Student: Which surface of the target, a bacterial N-acetyltransferase, does this minibinder cover?

The target is: MSEHVLKHNQKENKYEFHIDGHIAYITYDNQDGVLHLTHTIVPDALAGKGLAKKLTIAVMNEIELQGLKVQPQCSYIVAFMEKNPEYQHLQG

The 86-residue starting binder is: GKKKKKEEEEEDEEEEAREAREFFRIMLRNFLRDPRARRELGKLSPAKRAAFIRKANELADEAENSDQFSEFDPIMYRLLERIANQ

The predicted pose of the binder on its target:
């Protein structure tokens, strides 16, 4: 089980970790079931905890469970999918 | 694994820094292959391109965690602009 709870902010098109009053998040645009992942944001207050990686993994797992696809646009997530080929089947 | 769960914040920090440098290298490689980035680098003199590469590698060497580079492309274009204006 992840040590952080993934919250899906559907109103703002974000997947979020809420930690100590701060939010790390990934933004997306949903284009007909393909989520274009546009930004990955970890505030400075939360930096150094590996949250970009943990958040990306949680988001990829959630997208897979929902039967959706991804198109990485954020450079971090592009690099993540190159380094972690087990998630490449999610590219749509 | 089990070492991470039991004991060592210092080992976790070293692993995090190693991962950050690996991600930086991948992101920098992809940036340097991007047609728009190549056009902007092509506007620089050879000396300024070398300066860009050197400073980008210094950022990679100083990386402590991947969270530092979640906004990678803006950081690279700001560096390009700074060097272009020297």
């Amino acid at each position: 089980m992840s040590e952080h709870v993934l919250k899906h902010n559907q109103k703002e098109n974000k997947y979020e970790f809420h930690i100590d009053g701060h939010i790390a998040y990934i933004t997306y645009d949903n284009q007909d079931g393909v989520l274009h992942l546009t930004h990955t944001i970890v505030p400075d207050a939360l930096a150094g905890k590996g949250l970009a990686k943990k958040l990306t993994i949680a988001v990829m797992n959630e997208i897979e469970l929902q039967g959706l696809k991804v198109q990485p646009q954020c450079s971090y997530i592009v690099a993540f999918m190159e380094k972690n080929p087990e998630y490449q089947h999610l590219q749509g | 694994g089990k070492k991470k769960k039991k004991e060592e914040e210092e080992e976790d920090e070293e692993e995090e820094a190693r991962e950050a440098r690996e991600f930086f290298r991948i992101m920098l490689r992809n940036f340097l292959r991007d047609p728009r980035a190549r056009r902007e680098l092509g506007k620089l003199s050879p000396a300024k391109r070398a300066a860009f590469i050197r400073k980008a590698n210094e950022l990679a060497d100083e990386a402590e965690n991947s969270d530092q580079f979640s906004e990678f492309d803006p950081i690279m274009y700001r560096l390009l602009e700074r060097i272009a204006n020297q």

Tutor: Binder helix 1 lies along the target helix running from S75 to K83. Binder helix 4 reaches the target's strand at T40 and the loop leading into L51 and A52. All structures and outcomes here are computed predictions, not measurements.

Student: Is binding preserved in the M27K+E71D design?

Tutor: No, predicted binding falls sharply. Binder M27 rests against target S75 and Y76, and binder E71 against target I41. The variant has no reliable pose. Putting a charge in methionine's place may be costly, but the shorter acid could also contribute.

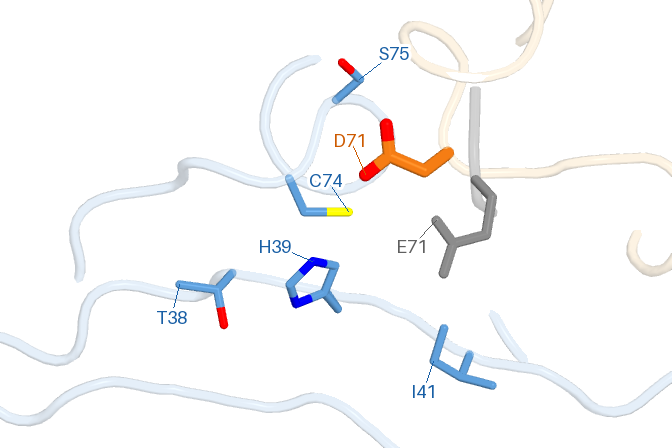
E71D overlaid on the earlier pose near target H39, I41 and S75, with the old side chain gray, the new orange and target residues blue. These views use one predicted model apiece and draw its polar contacts as dashes; the text counts only contacts that most of the models share.

Student: Does E22W+I26S gain or lose affinity against the baseline, our best design so far?

Tutor: It loses a great deal of predicted affinity and cannot be placed confidently. Binder E22 forms a salt bridge with target K83, while I26 lies against target A79 and K83. Tryptophan lacks that charge, and serine offers little nonpolar surface.

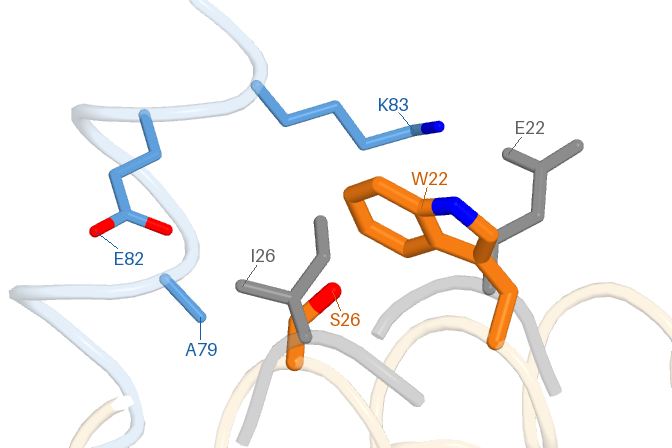
E22W+I26S beside target A79, E82 and K83.

Student: What's the outcome of E16W+E19L?

Tutor: A large predicted reduction, with no dependable pose. Binder E16 only grazes target G50, but E19 pairs with target K53, so losing that salt bridge is a plausible cause.

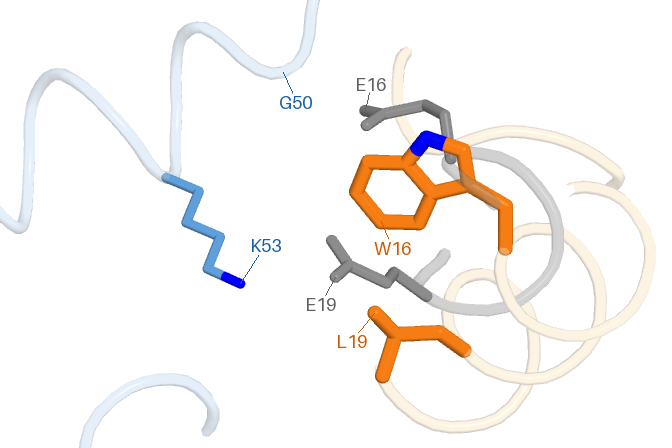
E16W+E19L near target G50 and K53.

Student: Does binding hold up with E16M+S70T?

Tutor: It holds and is predicted to improve greatly, making this the baseline. Binder M16 merely brushes target G48. T70 keeps serine's packing and backbone hydrogen bond with target T40 and also reaches target Y76, perhaps thanks to its extra methyl group. Binder D67 adds a hydrogen bond to the target's K49 backbone. Neither substitution can take sole credit.

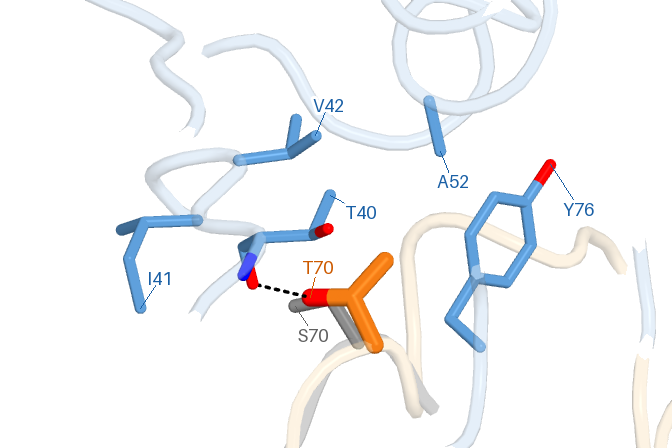
S70T among target T40, I41, V42, A52 and Y76.

Student: Does M27Q+E71K raise or lower affinity?

Tutor: It lowers predicted affinity steeply, leaving the pose uncertain. Glutamine brings a polar amide where methionine meets target S75 and Y76, and lysine reverses the charge beside target I41. Either could be responsible.

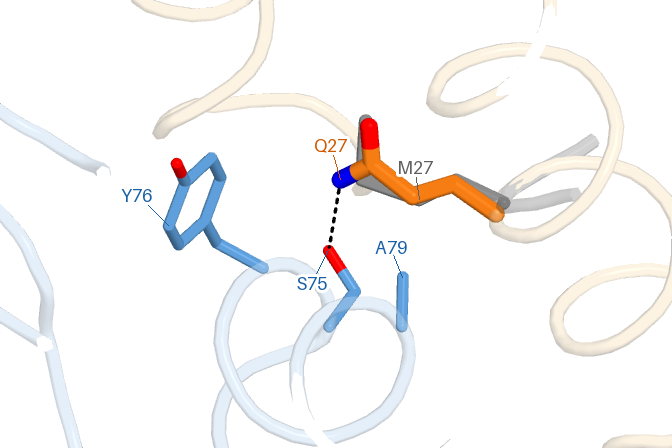
M27Q beside target S75, Y76 and A79.

Student: What comes of E19Q+M27Y?

Tutor: A large drop in modelled binding, without a trustworthy pose. Neutral glutamine cannot form the salt bridge to target K53, and a rigid tyrosine ring may not fit where flexible methionine meets target S75 and Y76.

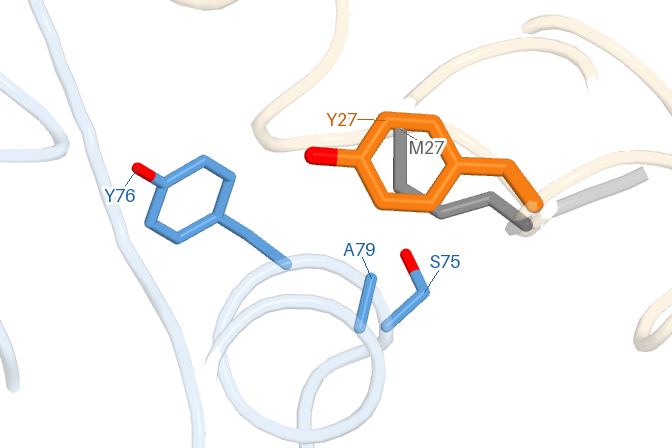
M27Y beside target S75, Y76 and A79.

Student: Is binding preserved with F23I+F69L?

Tutor: Preserved and improved in the prediction, so both join M16 and T70 in the baseline. Binder F23 contacts target Y76, A79, F80 and K83, and the smaller I23 keeps Y76 and K83. L69 settles against target Y76, whereas F69 has no steady partner.

Elsewhere, binder I26 reaches target E82, and S66 gains packing with target A52 and a hydrogen bond to the K53 backbone. Binder T70 gives up its hydrogen bond and its Y76 contact, and E71 leaves target I41. The smaller side chains may let the helices reseat.

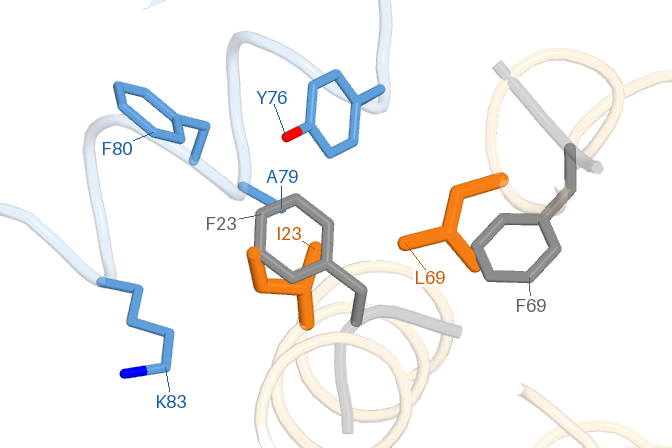
F23I+F69L around target Y76, A79, F80 and K83.

Student: Does M16E+T70S gain or lose affinity?

Tutor: It loses predicted affinity. Both positions revert to their starting residues. Binder position 16 skims the target loop either way, while S70 has only a faint hold on target T40, where threonine packs. That suggests the methyl group helps, although the restored charge may matter too.

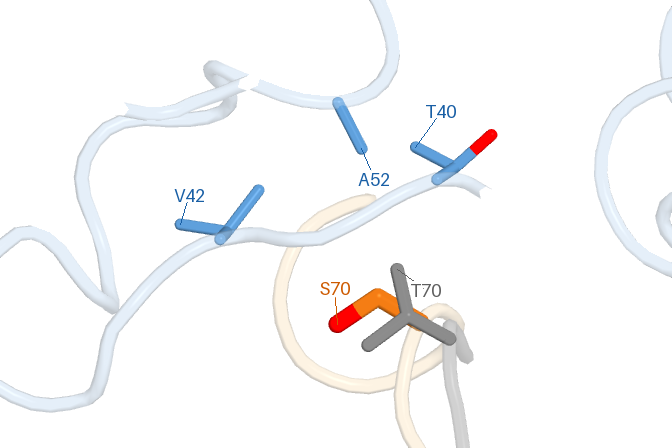
T70S near target T40, V42 and A52.

Student: What's the outcome of N65S+S66E?

Tutor: No meaningful predicted shift, so the baseline stays. Binder S65 loosens asparagine's contact with target G48. E66 trades serine's contact with target A52 and bond to the K53 backbone for a hydrogen bond to Y76. Binder I23 gains target A79 while L69 loses Y76, and these exchanges may cancel.

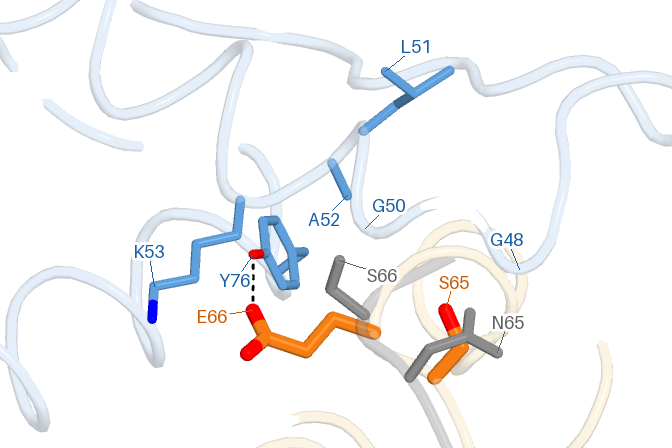
N65S+S66E near target G48, A52, K53 and Y76.

Student: Is binding maintained with E19D+F72Y?

Tutor: No, it is predicted to weaken. Binder E19 lies against target K53 and K83, forming a salt bridge with K53. The shorter D19 bridges to both but loses the packing. Either ring at binder position 72 hardly meets target S75. Binder S66 loses target A52 and K53, although T70 regains its hydrogen bond. An extra salt bridge evidently guarantees nothing.

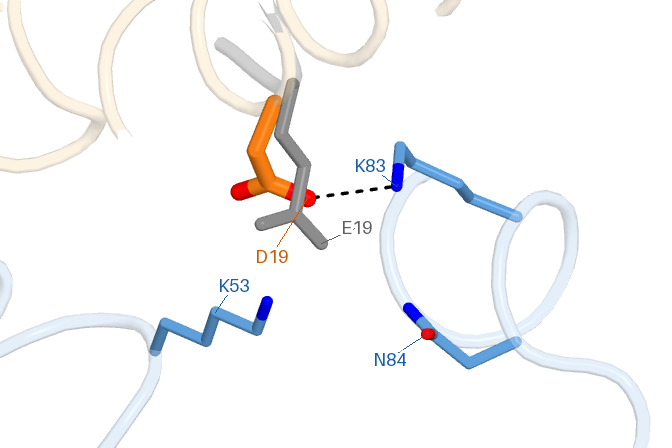
E19D beside target K53, K83 and N84.

Student: Does affinity rise or fall with E19L+R29K?

Tutor: Predicted affinity falls heavily, and no convincing pose emerges. Leucine cannot pair with the charge of target K53. Lysine keeps the positive charge that binder R29 offers target E82, though with different reach and geometry.

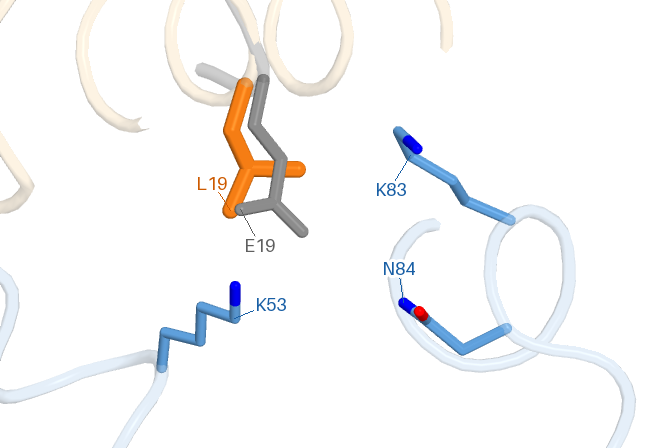
E19L overlaid on the earlier pose near target K53, K83 and N84.

Student: What happens with I26Y+D73L?

Tutor: A large predicted reduction, with the placement unresolved. Binder I26 nestles against target A79, E82 and K83, where tyrosine may be too bulky. D73 only grazes target S75 in this baseline, but its replacement could still matter.

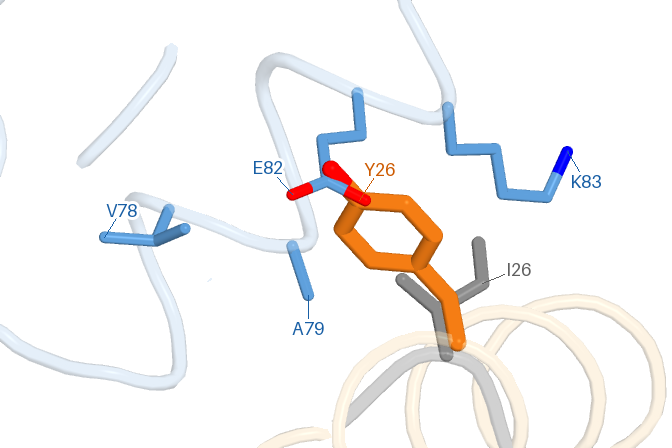
I26Y overlaid on the earlier pose near target V78, A79, E82 and K83.

Student: Is binding preserved with E22M+D67Y?

Tutor: No, computed binding is much reduced. Binder D67 hydrogen bonds to the target backbone from G48 through A52. A small carboxylate suits such a loop-to-helix junction, where backbone NH groups are typically exposed. Y67 loses all those bonds and rests on target D44 instead. Binder M22 still touches target K83, but without the salt bridge.

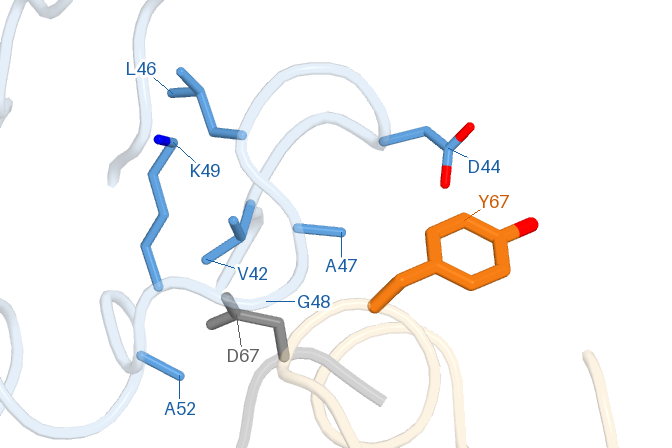
D67Y near target V42, D44, A47, G48, K49 and A52.

Student: Does I26V+M27G gain or lose affinity?

Tutor: It loses substantially in the prediction. Binder V26 keeps target A79 and E82 but no longer reaches K83. Glycine has no side chain to replace M27's packing against target S75, Y76 and A79. Binder S66 also loses target A52 and K53, and new loop contacts from M16 apparently cannot compensate.

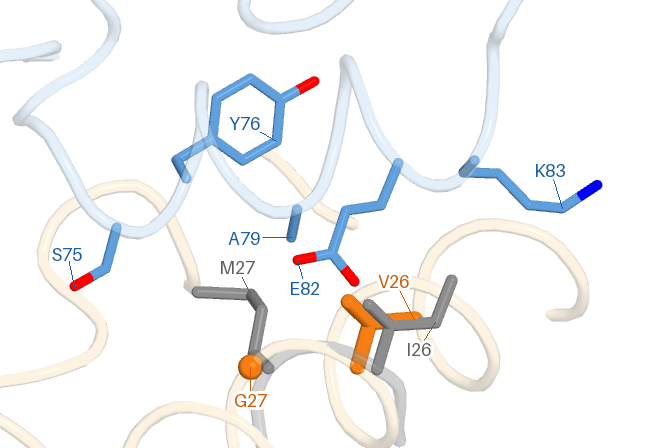
I26V+M27G along target S75, Y76, A79, E82 and K83.

Student: What's the outcome of S66P+T70V?

Tutor: A predicted reduction. Binder P66 keeps target Y76 but loses A52 and K53, including the backbone hydrogen bond, plausibly because proline has neither a hydroxyl nor an NH. V70 meets target T40 as threonine does, while binder D67 slips off target A47.

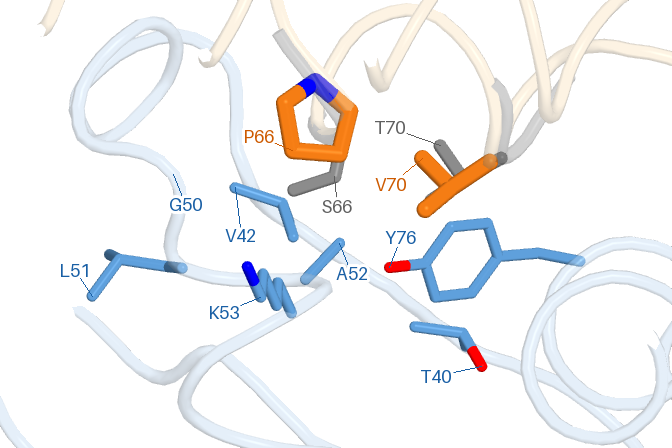
S66P+T70V near target T40, A52, K53 and Y76.

Student: Does binding hold with E22W+N65K?

Tutor: No, it is expected to be far weaker. Binder W22 lies against target K83 without the salt bridge, and K65 gives up target G48 for a glancing contact with A47. Binder D67 also ends up near target D44, where like charges may repel.

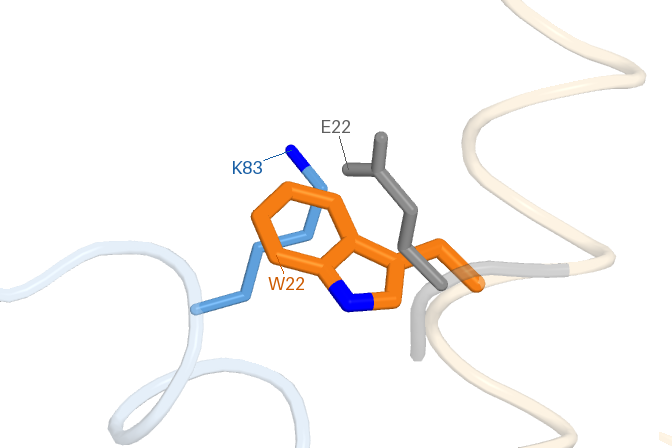
E22W beside target K83.

Student: Which design is best overall?

Tutor: The one carrying E16M+F23I+F69L+S70T. It is predicted to bind far better than the start, with a confidently modelled interface.

Its sequence is: GKKKKKEEEEEDEEEMAREAREIFRIMLRNFLRDPRARRELGKLSPAKRAAFIRKANELADEAENSDQLTEFDPIMYRLLERIANQ

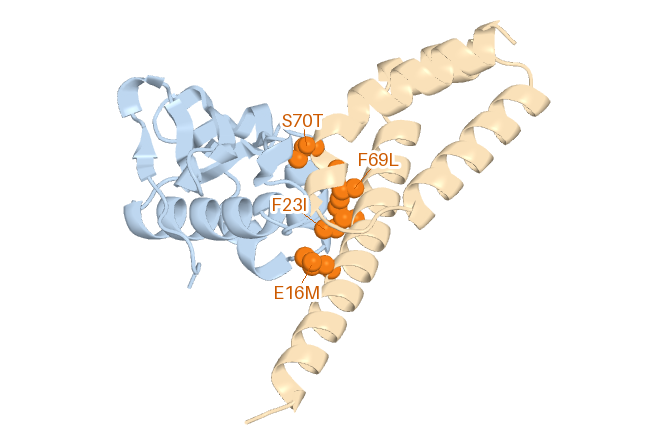
The final complex, with the target pale blue, the binder pale orange and the side chains of E16M+F23I+F69L+S70T as orange spheres.

Student: What does this target want from a binder?

Tutor: Substitutions come in pairs here, so individual preferences are inferences. On binder helix 1, the predictions favor medium-sized nonpolar side chains, I23, I26 and M27, against the target helix around Y76 and A79. Complementary charges flank them: binder E19 for target K53, E22 for K83, and R29 for E82, which also takes a hydrogen bond from binder N30.

On helix 4, they favor D67 holding the target's G48 to A52 backbone, S66 bonding to the K53 backbone, L69 against Y76 and T70 against T40. Binder positions 65 and 66 tolerate some polar alternatives.

They argue against removing the acids at binder positions 19 and 22, placing aromatic rings at 26, 27 or 67, and making 26 or 27 polar or tiny.